The target is a transporter substrate-binding domain-containing protein from Intestinibacter, and the sequence used here may be a single domain of it.

Target sequence: MTKKPEREEKYLFSDISYFKSPTVIVVPKGDKSIKSLEDLQGKEIQAISGTAVAMYLEDYNEKHSDNPIKLAYAEADTATFIHNVTAGRYPAYICNESYVEQVEKQLGIDADVVPIENSDEIQDSRAYFLFRKDDTKLKERFDTVLKEMRDDGTLSKLCLKYTKKDYTQGI

Starting binder, a 67-residue minibinder: VFAFSVGFFDPKLQMEITRAALRRTGFSKEDILDALSSFKDSMEESGDVDEELMELLEELIEEVEED

Structure prediction before any mutation:
Amino acid sequence: MTKKPEREEKYLFSDISYFKSPTVIVVPKGDKSIKSLEDLQGKEIQAISGTAVAMYLEDYNEKHSDNPIKLAYAEADTATFIHNVTAGRYPAYICNESYVEQVEKQLGIDADVVPIENSDEIQDSRAYFLFRKDDTKLKERFDTVLKEMRDDGTLSKLCLKYTKKDYTQGI
Amino acid sequence: VFAFSVGFFDPKLQMEITRAALRRTGFSKEDILDALSSFKDSMEESGDVDEELMELLEELIEEVEED
């Protein structure tokens, strides 16, 4: 579960995350034209209204009002939005990198990802274990185990069974 | 003990990490199920249900019961 202020008030979170996957720009395989958010200025991309990504892009556009990133609001799953990029309907999409791997596998498509500078400002890139406030003893034991699994390479091994990239670095 | 991550990475990976961690804790299956059920009940009794968290709790309970 990602850390949200509402969840931090209700639950205990594990000391470390078990997975960290950043928000990235998804582009067609072999694209050379898009290397940052600046390269999206004046272009149109899809977004889901009310999401952290959409709100970040809206704030970005307020600061770049002379040449904003045009937002085409839609409601669809991530696979649909990524397919629209690979099919040439839109030049890019912005989402979590681990979703790109899943969609590529599901649809048998190939895309490139472009990192976003300071992407943690867009949304939390980490997933944590949650515990009830009363479960302090359970949390403490689980934290010990999770840190052992990080340090002995078990988390990395398990991650790489399912993904190409190791999303357990920097947790 | 409850690992919940919604939708943006492989659910099989999430469950495998959870299972490996729980085995290392030394907690019995019964103790784990009691903790999960108590978490679910506490959330339902409060009337302030996090739908995303509830769905993941139910999935984890089923996984632990089958294991």
């Amino acid at each position: 579960m990602t850390k949200k202020p509402e969840r931090e008030e209700k639950y205990l979170f594990s000391d470390i995350s078990y997975f960290k996957s950043p928000t990235v720009i998804v582009v067609p395989k072999g694209d050379k034209s898009i290397k940052s958010l600046e390269d999206l200025q004046g272009k149109e991309i899809q977004a889901i209204s009310g999401t952290a990504v959409a709100m970040y892009l809206e704030d970005y556009n307020e600061k770049h009002s002379d040449n904003p990133i045009k937002l085409a609001y839609a409601e669809a799953d991530t696979a649909t939005f990524i397919h629209n990029v690979t099919a040439g309907r839109y030049p890019a999409y912005i989402c979590n990198e681990s979703y790109v791997e899943q969609v590529e596998k599901q649809l048998g498509i190939d895309a490139d990802v472009v990192p976003i500078e300071n992407s943690d400002e867009i949304q939390d890139s980490r997933a944590y274990f949650l515990f009830r406030k009363d479960d302090t003893k359970l949390k403490e034991r689980f934290d010990t185990v999770l840190k052992e699994m990080r340090d002995d390479g078990t988390l990395s091994k398990l991650c790489l069974k399912y993904t190409k990239k190791d999303y357990t670095q920097g947790i | 003990v409850f690992a919940f991550s919604v939708g943006f990475f492989d659910p099989k990976l999430q469950m495998e990490i959870t299972r490996a961690a729980l085995r290392r804790t030394g907690f019995s299956k019964e103790d784990i199920l009691d903790a999960l059920s108590s978490f679910k009940d506490s959330m339902e009794e409060s009337g302030d249900v996090d739908e995303e968290l509830m769905e993941l709790l139910e999935e984890l309970i089923e996984e632990v019961e089958e294991d």

The site combines an exposed strand around target Phe129 and Leu130 with a largely hydrophobic surface running from Leu138 to Tyr162. The binder pairs its own strand with the first and lays its first helix across the second. Its later helices face target Arg7, Tyr11 and Arg132.

All structures and outcomes here are computational predictions, untested by experiment. Each step mutates the parent sequence, the best binder so far, and mutations are carried forward only if they improve on it.

## Step 1: Positions 8, 24 and 39

The binder's mutations are phenylalanine 8 to glutamate, arginine 24 to lysine and phenylalanine 39 to leucine. On the target, Phe8 packs against Phe19, Asn96 and Tyr99, Arg24 bonds to Asp152 and Thr154, and Phe39 meets Tyr11, Phe131 and Arg132. With these changes, the complex is predicted to form less readily. Glu8 only grazes the target, Lys24 loses both side-chain bonds, and Leu39 has no stable contact. Any of these losses could be responsible.

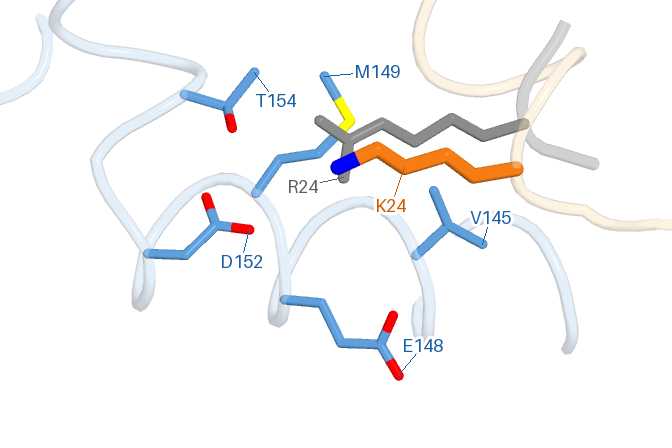
Arginine 24 to lysine near target Val145, Met149, Asp152 and Thr154, with the old side chain gray, the new one orange and the target blue. Each close-up shows one of several predicted models, with close polar atoms joined by dashes; the description keeps to bonds found in a majority of the models.

## Step 2: Positions 13 and 56

Leucine 13 to threonine, in the first helix, accompanies leucine 56 to glutamine, in the third. Leu13 touches target Phe19, Leu158, Cys159 and Tyr162, while Leu56 brushes target Met1. The pair leaves predicted binding as it is. The smaller Thr13 retains only Cys159, and Gln56 stays peripheral. New packing elsewhere, against target residues 129 to 131, may compensate.

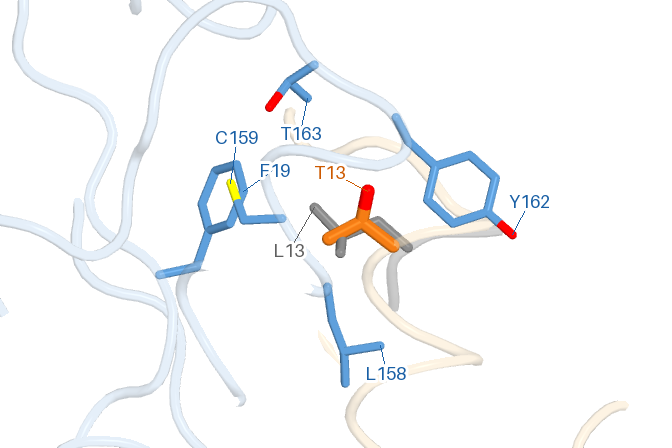
Leucine 13 to threonine beside target Phe19, Leu158, Cys159 and Tyr162.

## Step 3: Positions 2 and 38

The mutations are phenylalanine 2 to isoleucine and serine 38 to alanine. Phe2 makes a backbone hydrogen bond with target Leu130, and Ser38 grazes target Arg132. In the model, this binder performs like the parent sequence. Ile2 packs against target Phe131 and Phe142, Ala38 still grazes Arg132, and the backbone bond passes to binder Ala3. The strand pairing apparently can shift without penalty.

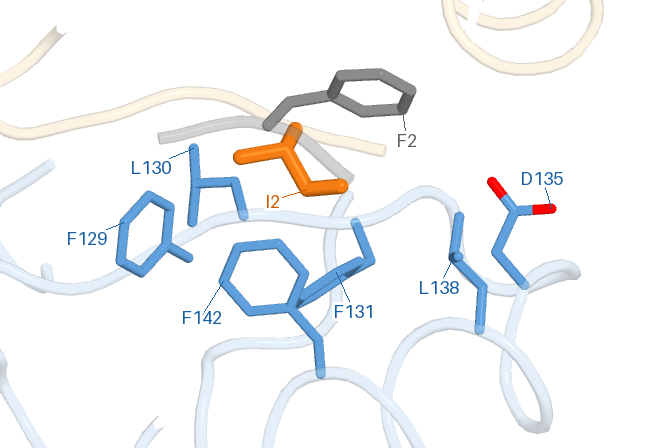
Phenylalanine 2 to isoleucine near target Leu130, Phe131 and Phe142.

## Step 4: Positions 10, 53 and 56

This step combines aspartate 10 to glutamate, leucine 53 to valine and leucine 56 to alanine. Asp10 rests on target Tyr162, Leu53 on Tyr11, and Leu56 lightly on Met1. The predicted interaction is unaffected. The longer Glu10 also reaches target Gln102, while both shortened side chains lose contact. Salt bridges to target Arg7 and Lys10 disappear too, perhaps offset by new packing elsewhere.

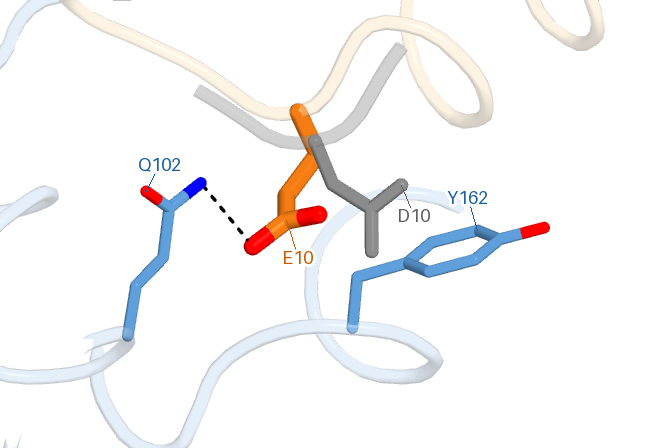
Aspartate 10 to glutamate with target Gln102 and Tyr162.

## Step 5: Positions 1, 5 and 50

The mutations are valine 1 to tryptophan, serine 5 to valine and aspartate 50 to tyrosine. Val1 packs against target Phe131, Leu138 and Phe142, Ser5 makes only glancing contacts, and Asp50 pairs with target Arg7. These changes probably make no difference to predicted binding. Trp1 finds no stable partner, while Val5 and Tyr50 meet target Thr2 and Met1, respectively. Neither the terminal valine nor this salt bridge seems essential.

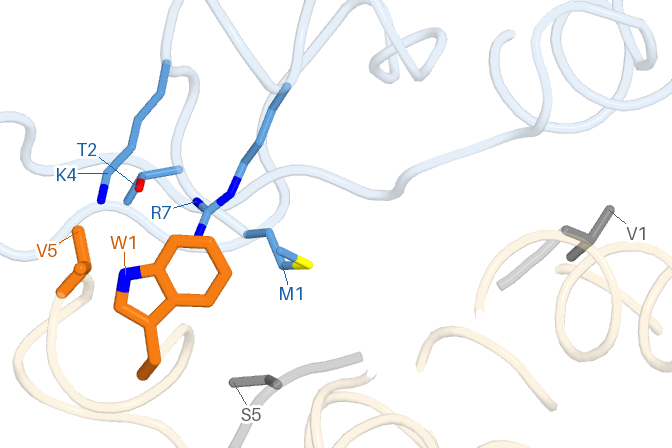
Valine 1 to tryptophan and serine 5 to valine near target Met1, Thr2 and Arg7, with the old binder overlaid on the new pose.

## Step 6: Positions 8 and 53

Phenylalanine 8 to isoleucine is paired with leucine 53 to isoleucine. Phe8 lies in a loop against target Phe19, Asn96 and Tyr99, and Leu53 touches target Tyr11. The complex is expected to form as readily as before. Ile8 moves to target Tyr18, and Ile53 loses contact. Position 8 seems not to need a ring, perhaps because another hydrophobic side chain can find alternative packing.

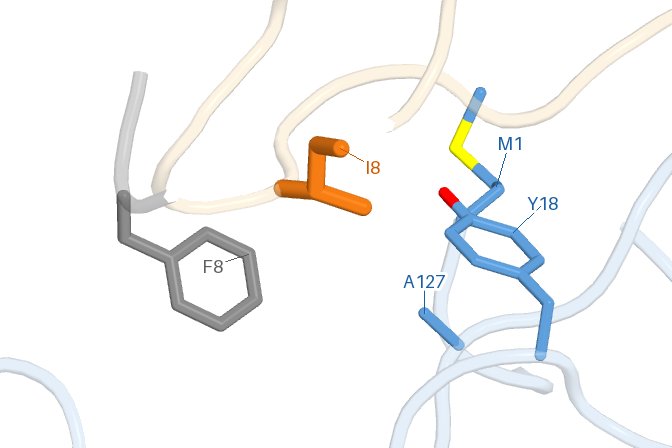
Phenylalanine 8 to isoleucine near target Met1, Tyr18 and Ala127, with the old binder overlaid on the new pose.

## Step 7: Positions 3, 12 and 20

The mutations are alanine 3 to tyrosine, lysine 12 to glutamate and alanine 20 to isoleucine. Ala3 packs against target Phe129, Lys12 against Tyr162, and Ala20 barely reaches Met149 and Leu158. Together they strengthen predicted binding, and the variant becomes the parent sequence. Tyr3 skims the target strand, Glu12 stays on Tyr162, and Ile20 now packs against Met149 and Leu158. Filling that hydrophobic gap is a plausible explanation, although Ile20 is not tested alone.

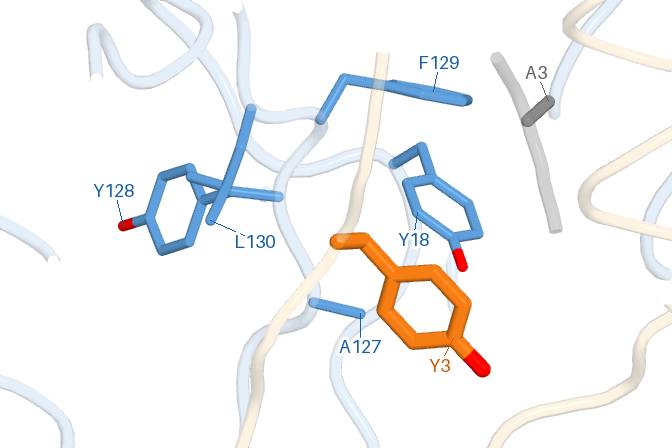
Alanine 3 to tyrosine beside target Tyr128, Phe129 and Leu130, with the old binder overlaid on the new pose.

## Step 8: Positions 6 and 9

Valine 6 to phenylalanine and phenylalanine 9 to aspartate both alter the loop after the binder's strand. Val6 has no stable contact, and Phe9 now only brushes target Tyr18 and Gln102. This binder is predicted to match the parent sequence. Phe6 grazes target Tyr99, while Asp9 packs against Phe19 and hydrogen-bonds to Tyr18 and, through backbone, to Gln102. Polar contacts can apparently replace a loosely placed ring.

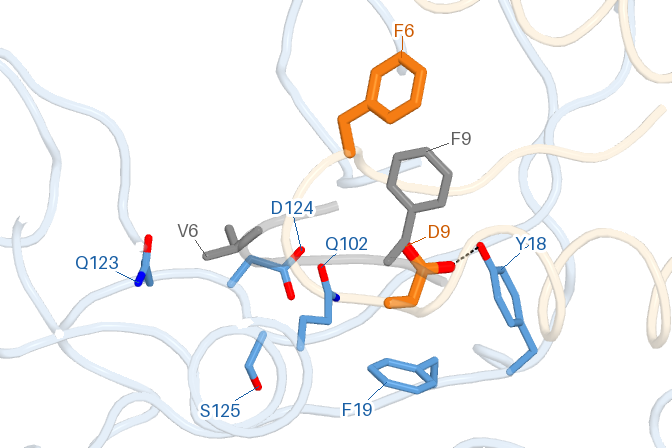
Phenylalanine 9 to aspartate and valine 6 to phenylalanine near target Tyr18, Phe19 and Gln102.

## Step 9: Positions 12, 14 and 17

The first helix receives glutamate 12 to valine, glutamine 14 to asparagine and isoleucine 17 to leucine. Glu12 touches target Tyr162, Gln14 and Ile17 both pack against Tyr18 and Phe129, and Ile17 also reaches Leu155. The predicted interaction suffers greatly. Yet Val12 and Leu17 keep the same partners, and Asn14 trades its packing for a hydrogen bond to Tyr18. The contacts do not explain so large a loss, though the helix may be sensitive to side-chain shape.

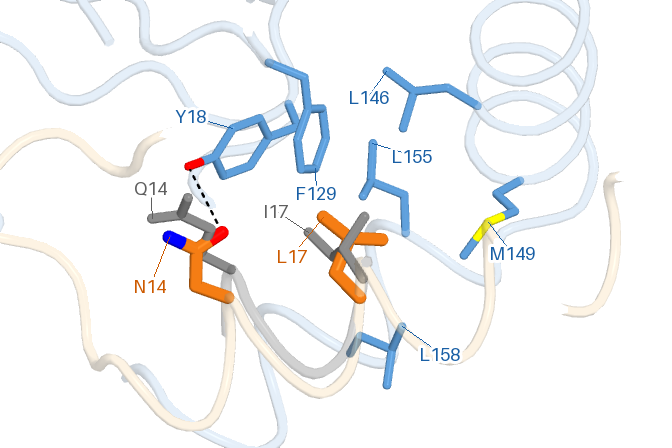
Isoleucine 17 to leucine and glutamine 14 to asparagine near target Tyr18, Phe129 and Leu155.

## Step 10: Positions 6, 10 and 13

The mutations are valine 6 to leucine, aspartate 10 to tyrosine and leucine 13 to isoleucine. Val6 is clear of the target, Asp10 grazes target Tyr162, and Leu13 sits among Phe19, Leu158, Cys159 and Tyr162. In the prediction, the set probably impairs binding. Leu6 remains free, Tyr10 spreads across target Phe19, Gln102, Tyr162 and their neighbors, and Ile13 loses Leu158. That loss is tolerated in step 2, so crowding by Tyr10 is a possible alternative cause.

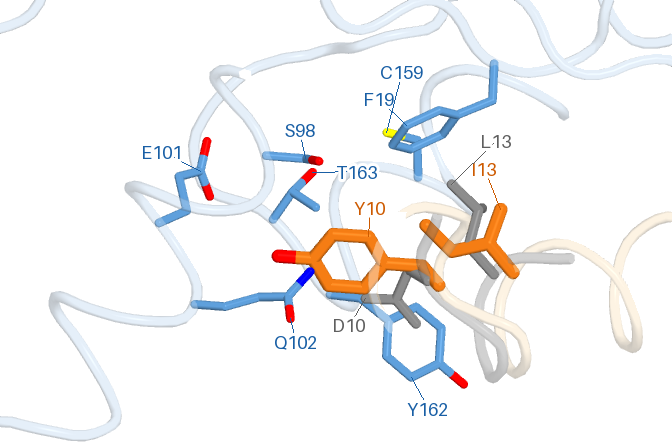
Leucine 13 to isoleucine and aspartate 10 to tyrosine among target Phe19, Gln102, Cys159 and Tyr162.

## Step 11: Positions 6 and 39

Valine 6 to phenylalanine is combined with phenylalanine 39 to leucine. Neither old residue holds a stable target contact in this comparison. The mutant complex is predicted to form less readily. Neither new residue makes contact, and binder Phe8 loses its packing on target Tyr99. Since Phe6 is tolerated in step 8, suspicion falls on Leu39, although its contacts offer no reason.

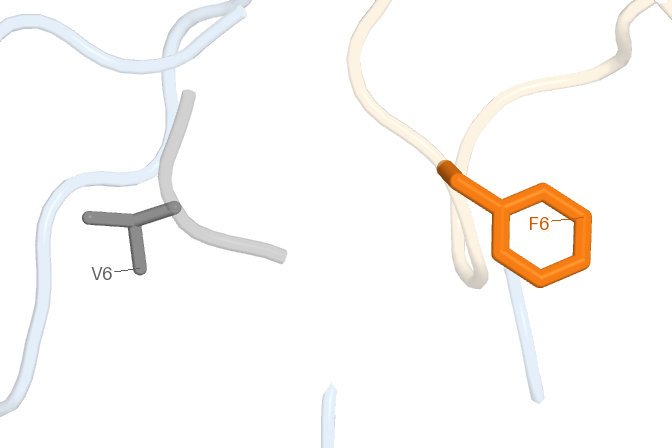
Valine 6 to phenylalanine, with the old binder overlaid on the new pose and no target residue close enough to draw.

## Step 12: Positions 38 and 53

The mutations are serine 38 to aspartate, in the second helix, and leucine 53 to glutamate, in the third. Ser38 hydrogen-bonds to target Arg132, and Leu53 now has no stable partner. The pair strengthens predicted binding and is carried into the parent sequence. Asp38 forms a salt bridge with Arg132, and Glu53 forms one with target Arg7. Placing carboxylates opposite these positive charges likely accounts for the gain, though the share of each is unknown.

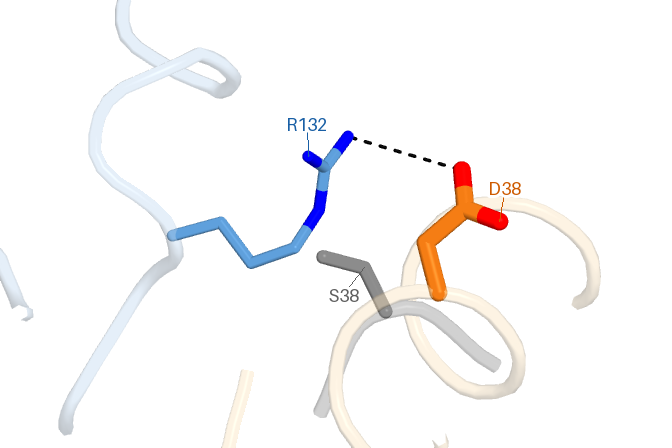
Serine 38 to aspartate facing target Arg132, with the old binder overlaid on the new pose.

## Step 13: Positions 6, 9 and 24

This step joins valine 6 to phenylalanine, phenylalanine 9 to aspartate and arginine 24 to lysine. Val6 is free, Phe9 brushes target Phe19, and Arg24 packs against target Val145. This binder is computed to underperform the parent sequence. Phe6 grazes target Met1, Asp9 packs against Phe19, and Lys24 keeps Val145. The loop mutations are neutral in step 8, albeit on an earlier parent, which points to Lys24. Its unchanged contact leaves the reason unclear.

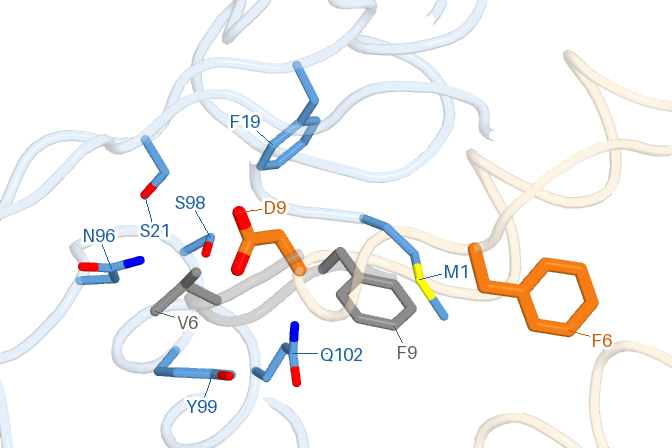
Phenylalanine 9 to aspartate and valine 6 to phenylalanine near target Met1, Phe19 and Tyr99.

## Step 14: Positions 42 and 56

The mutations are serine 42 to glutamate and leucine 56 to methionine. Ser42 touches target Arg132, and Leu56 lies off the interface. The modelled interaction is unaffected. Glu42 packs against Arg132 without forming a salt bridge, Met56 stays free, and binder Glu53 loses its bridge to target Arg7. Another acid may add little where binder Asp38 already pairs with Arg132.

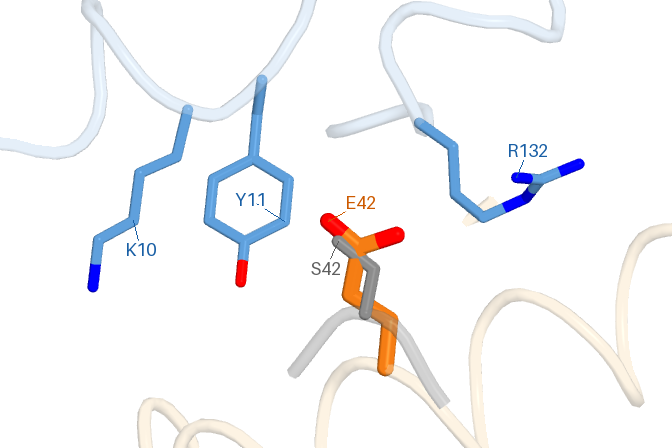
Serine 42 to glutamate near target Lys10, Tyr11 and Arg132.

## Step 15: Positions 1, 3 and 12

The mutations are valine 1 to isoleucine, tyrosine 3 to leucine and glutamate 12 to asparagine. Val1 touches target Phe131, Tyr3 packs against Tyr18 and Phe129, and Glu12 rests on Tyr162. They probably make no difference to predicted binding. Ile1 extends to target Leu138 and Phe142, Leu3 shifts to Leu130, and Asn12 keeps Tyr162. Tyr3 and Glu12 thus appear replaceable, indirectly supporting Ile20 as the useful mutation of step 7.

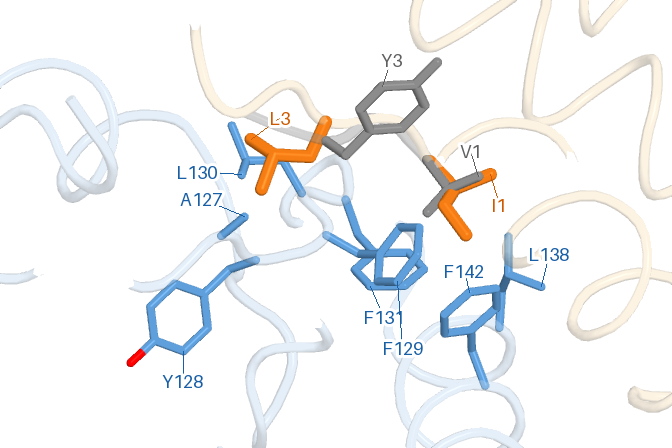
Tyrosine 3 to leucine and valine 1 to isoleucine near target Phe129, Leu130, Phe131 and Phe142.

## Step 16: Positions 22, 42 and 48

This step makes leucine 22 to lysine, serine 42 to asparagine and aspartate 48 to tryptophan. Leu22 packs against target Phe142, Ser42 touches Arg132, and Asp48 pairs with Arg7. The complex is predicted to form far less readily. Lys22 loses contact, Asn42 hydrogen-bonds to target Tyr11, and Trp48 lies against Glu6, Arg7, Lys10 and Tyr11. The backbone bond to target Leu130 also disappears. A charge at a hydrophobic position and a bulky ring replacing a salt bridge could each disturb the fit.

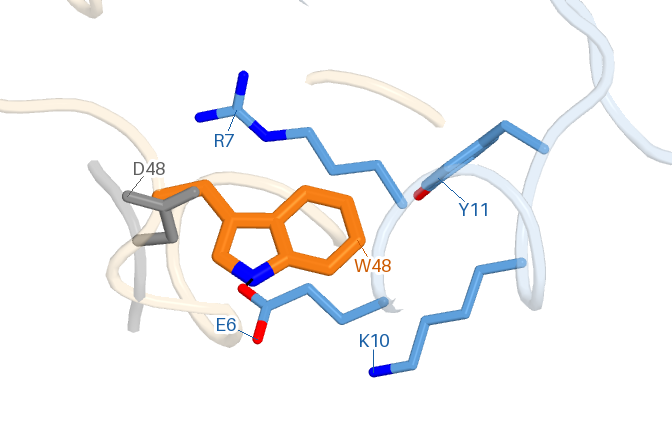
Aspartate 48 to tryptophan beside target Glu6, Arg7, Lys10 and Tyr11, with the old binder overlaid on the new pose.

## Step 17: Positions 3, 4 and 8

The mutations are tyrosine 3 to glutamate, phenylalanine 4 to valine and phenylalanine 8 to tyrosine. Tyr3 touches target Tyr18 and Phe129, Phe4 meets Arg7, and Phe8 packs against Tyr99 with a backbone bond to Ser98. The set leaves predicted binding unchanged. Glu3 forms a salt bridge with Arg7, and Val4 grazes target Met1. Tyr8 keeps the Ser98 bond, packs against target Thr2 and Asn96, and bonds to the backbone of Asp124. New polar contacts may balance the lost aromatic packing.

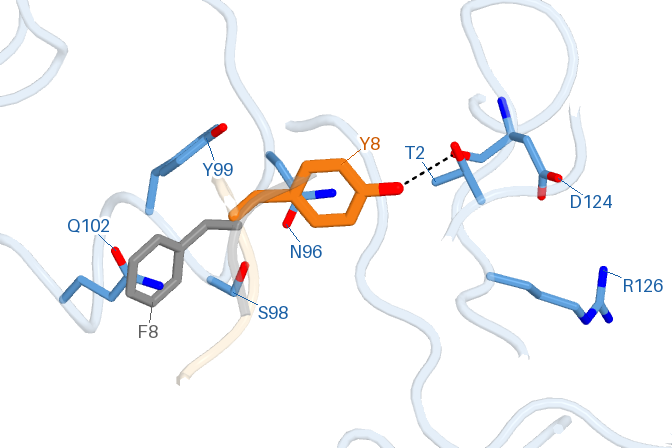
Phenylalanine 8 to tyrosine near target Asn96, Ser98, Tyr99 and Asp124.

## Step 18: Positions 6 and 21

Valine 6 to histidine accompanies alanine 21 to tryptophan. Val6 is free, while Ala21 faces target Phe142 from the first helix. This binder is predicted to underperform the parent sequence. His6 grazes target Arg126 and Ala127, while Trp21 contacts Phe129, Phe131, Phe142, Val145, Leu146 and Met149. Binder Thr25 loses its packing on target Arg141. The large ring may wedge the helix out of place, so more contact need not mean a better fit.

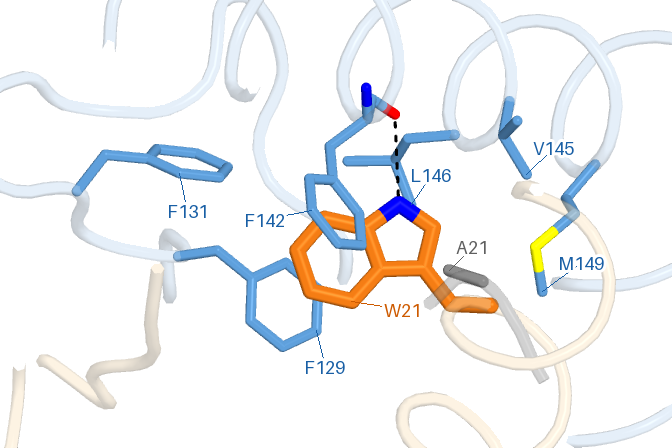
Alanine 21 to tryptophan among target Phe129, Phe142, Val145 and Met149.

## Step 19: Positions 4, 8 and 53

The mutations are phenylalanine 4 to tryptophan, phenylalanine 8 to glutamate and glutamate 53 to alanine. Phe4 packs against target Arg7, Phe8 engages Ser98 and Tyr99, and Glu53 pairs with Arg7. The predicted interaction suffers. Trp4 only brushes target Met1, Glu8 turns to Met1 and Thr2, and Ala53 has no partner. Glu8 also features in the setback of step 1, suggesting that charge suits this position poorly, though the other mutations may contribute.

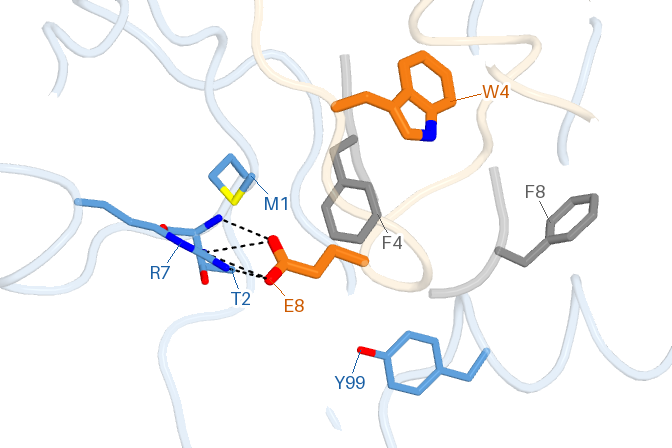
Phenylalanine 8 to glutamate and phenylalanine 4 to tryptophan near target Met1, Thr2, Arg7 and Tyr99, with the old binder overlaid on the new pose.

## What the target favors

The best binder is the variant from step 12, carrying Tyr3, Glu12, Ile20, Asp38 and Glu53. It is predicted to bind far better than the starting design, and its interface is modelled with confidence.

Final sequence: VFYFSVGFFDPELQMEITRIALRRTGFSKEDILDALSDFKDSMEESGDVDEEEMELLEELIEEVEED

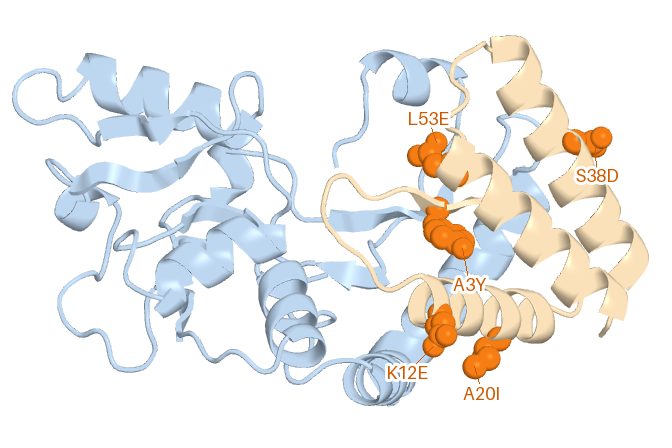
The final complex, with the target pale blue, the binder pale orange and side chains that differ from the start as orange spheres.

The predictions favor a binder whose strand pairs with target Leu130 and whose first helix presents a closely fitted hydrophobic face. Binder Leu13, Ile17 and Ile20 cover the region around target Leu158, while a small Ala21 and a nonpolar Leu22 meet Phe142. At the edges, acids at binder positions 16, 38, 48 and 53 answer target Lys161, Arg132 and Arg7. Position 8 does best with an aromatic or hydrophobic side chain, 24 with arginine and 39 with phenylalanine, whereas positions 1, 3 and 56 accept considerable variety.

The predictions disfavor glutamate at binder position 8, lysine at 22 or 24, leucine at 39, and bulky rings at 10, 21 or 48, though each is tested only alongside other mutations. They also argue against changing positions 12, 14 and 17 together, even when the substitutions look mild.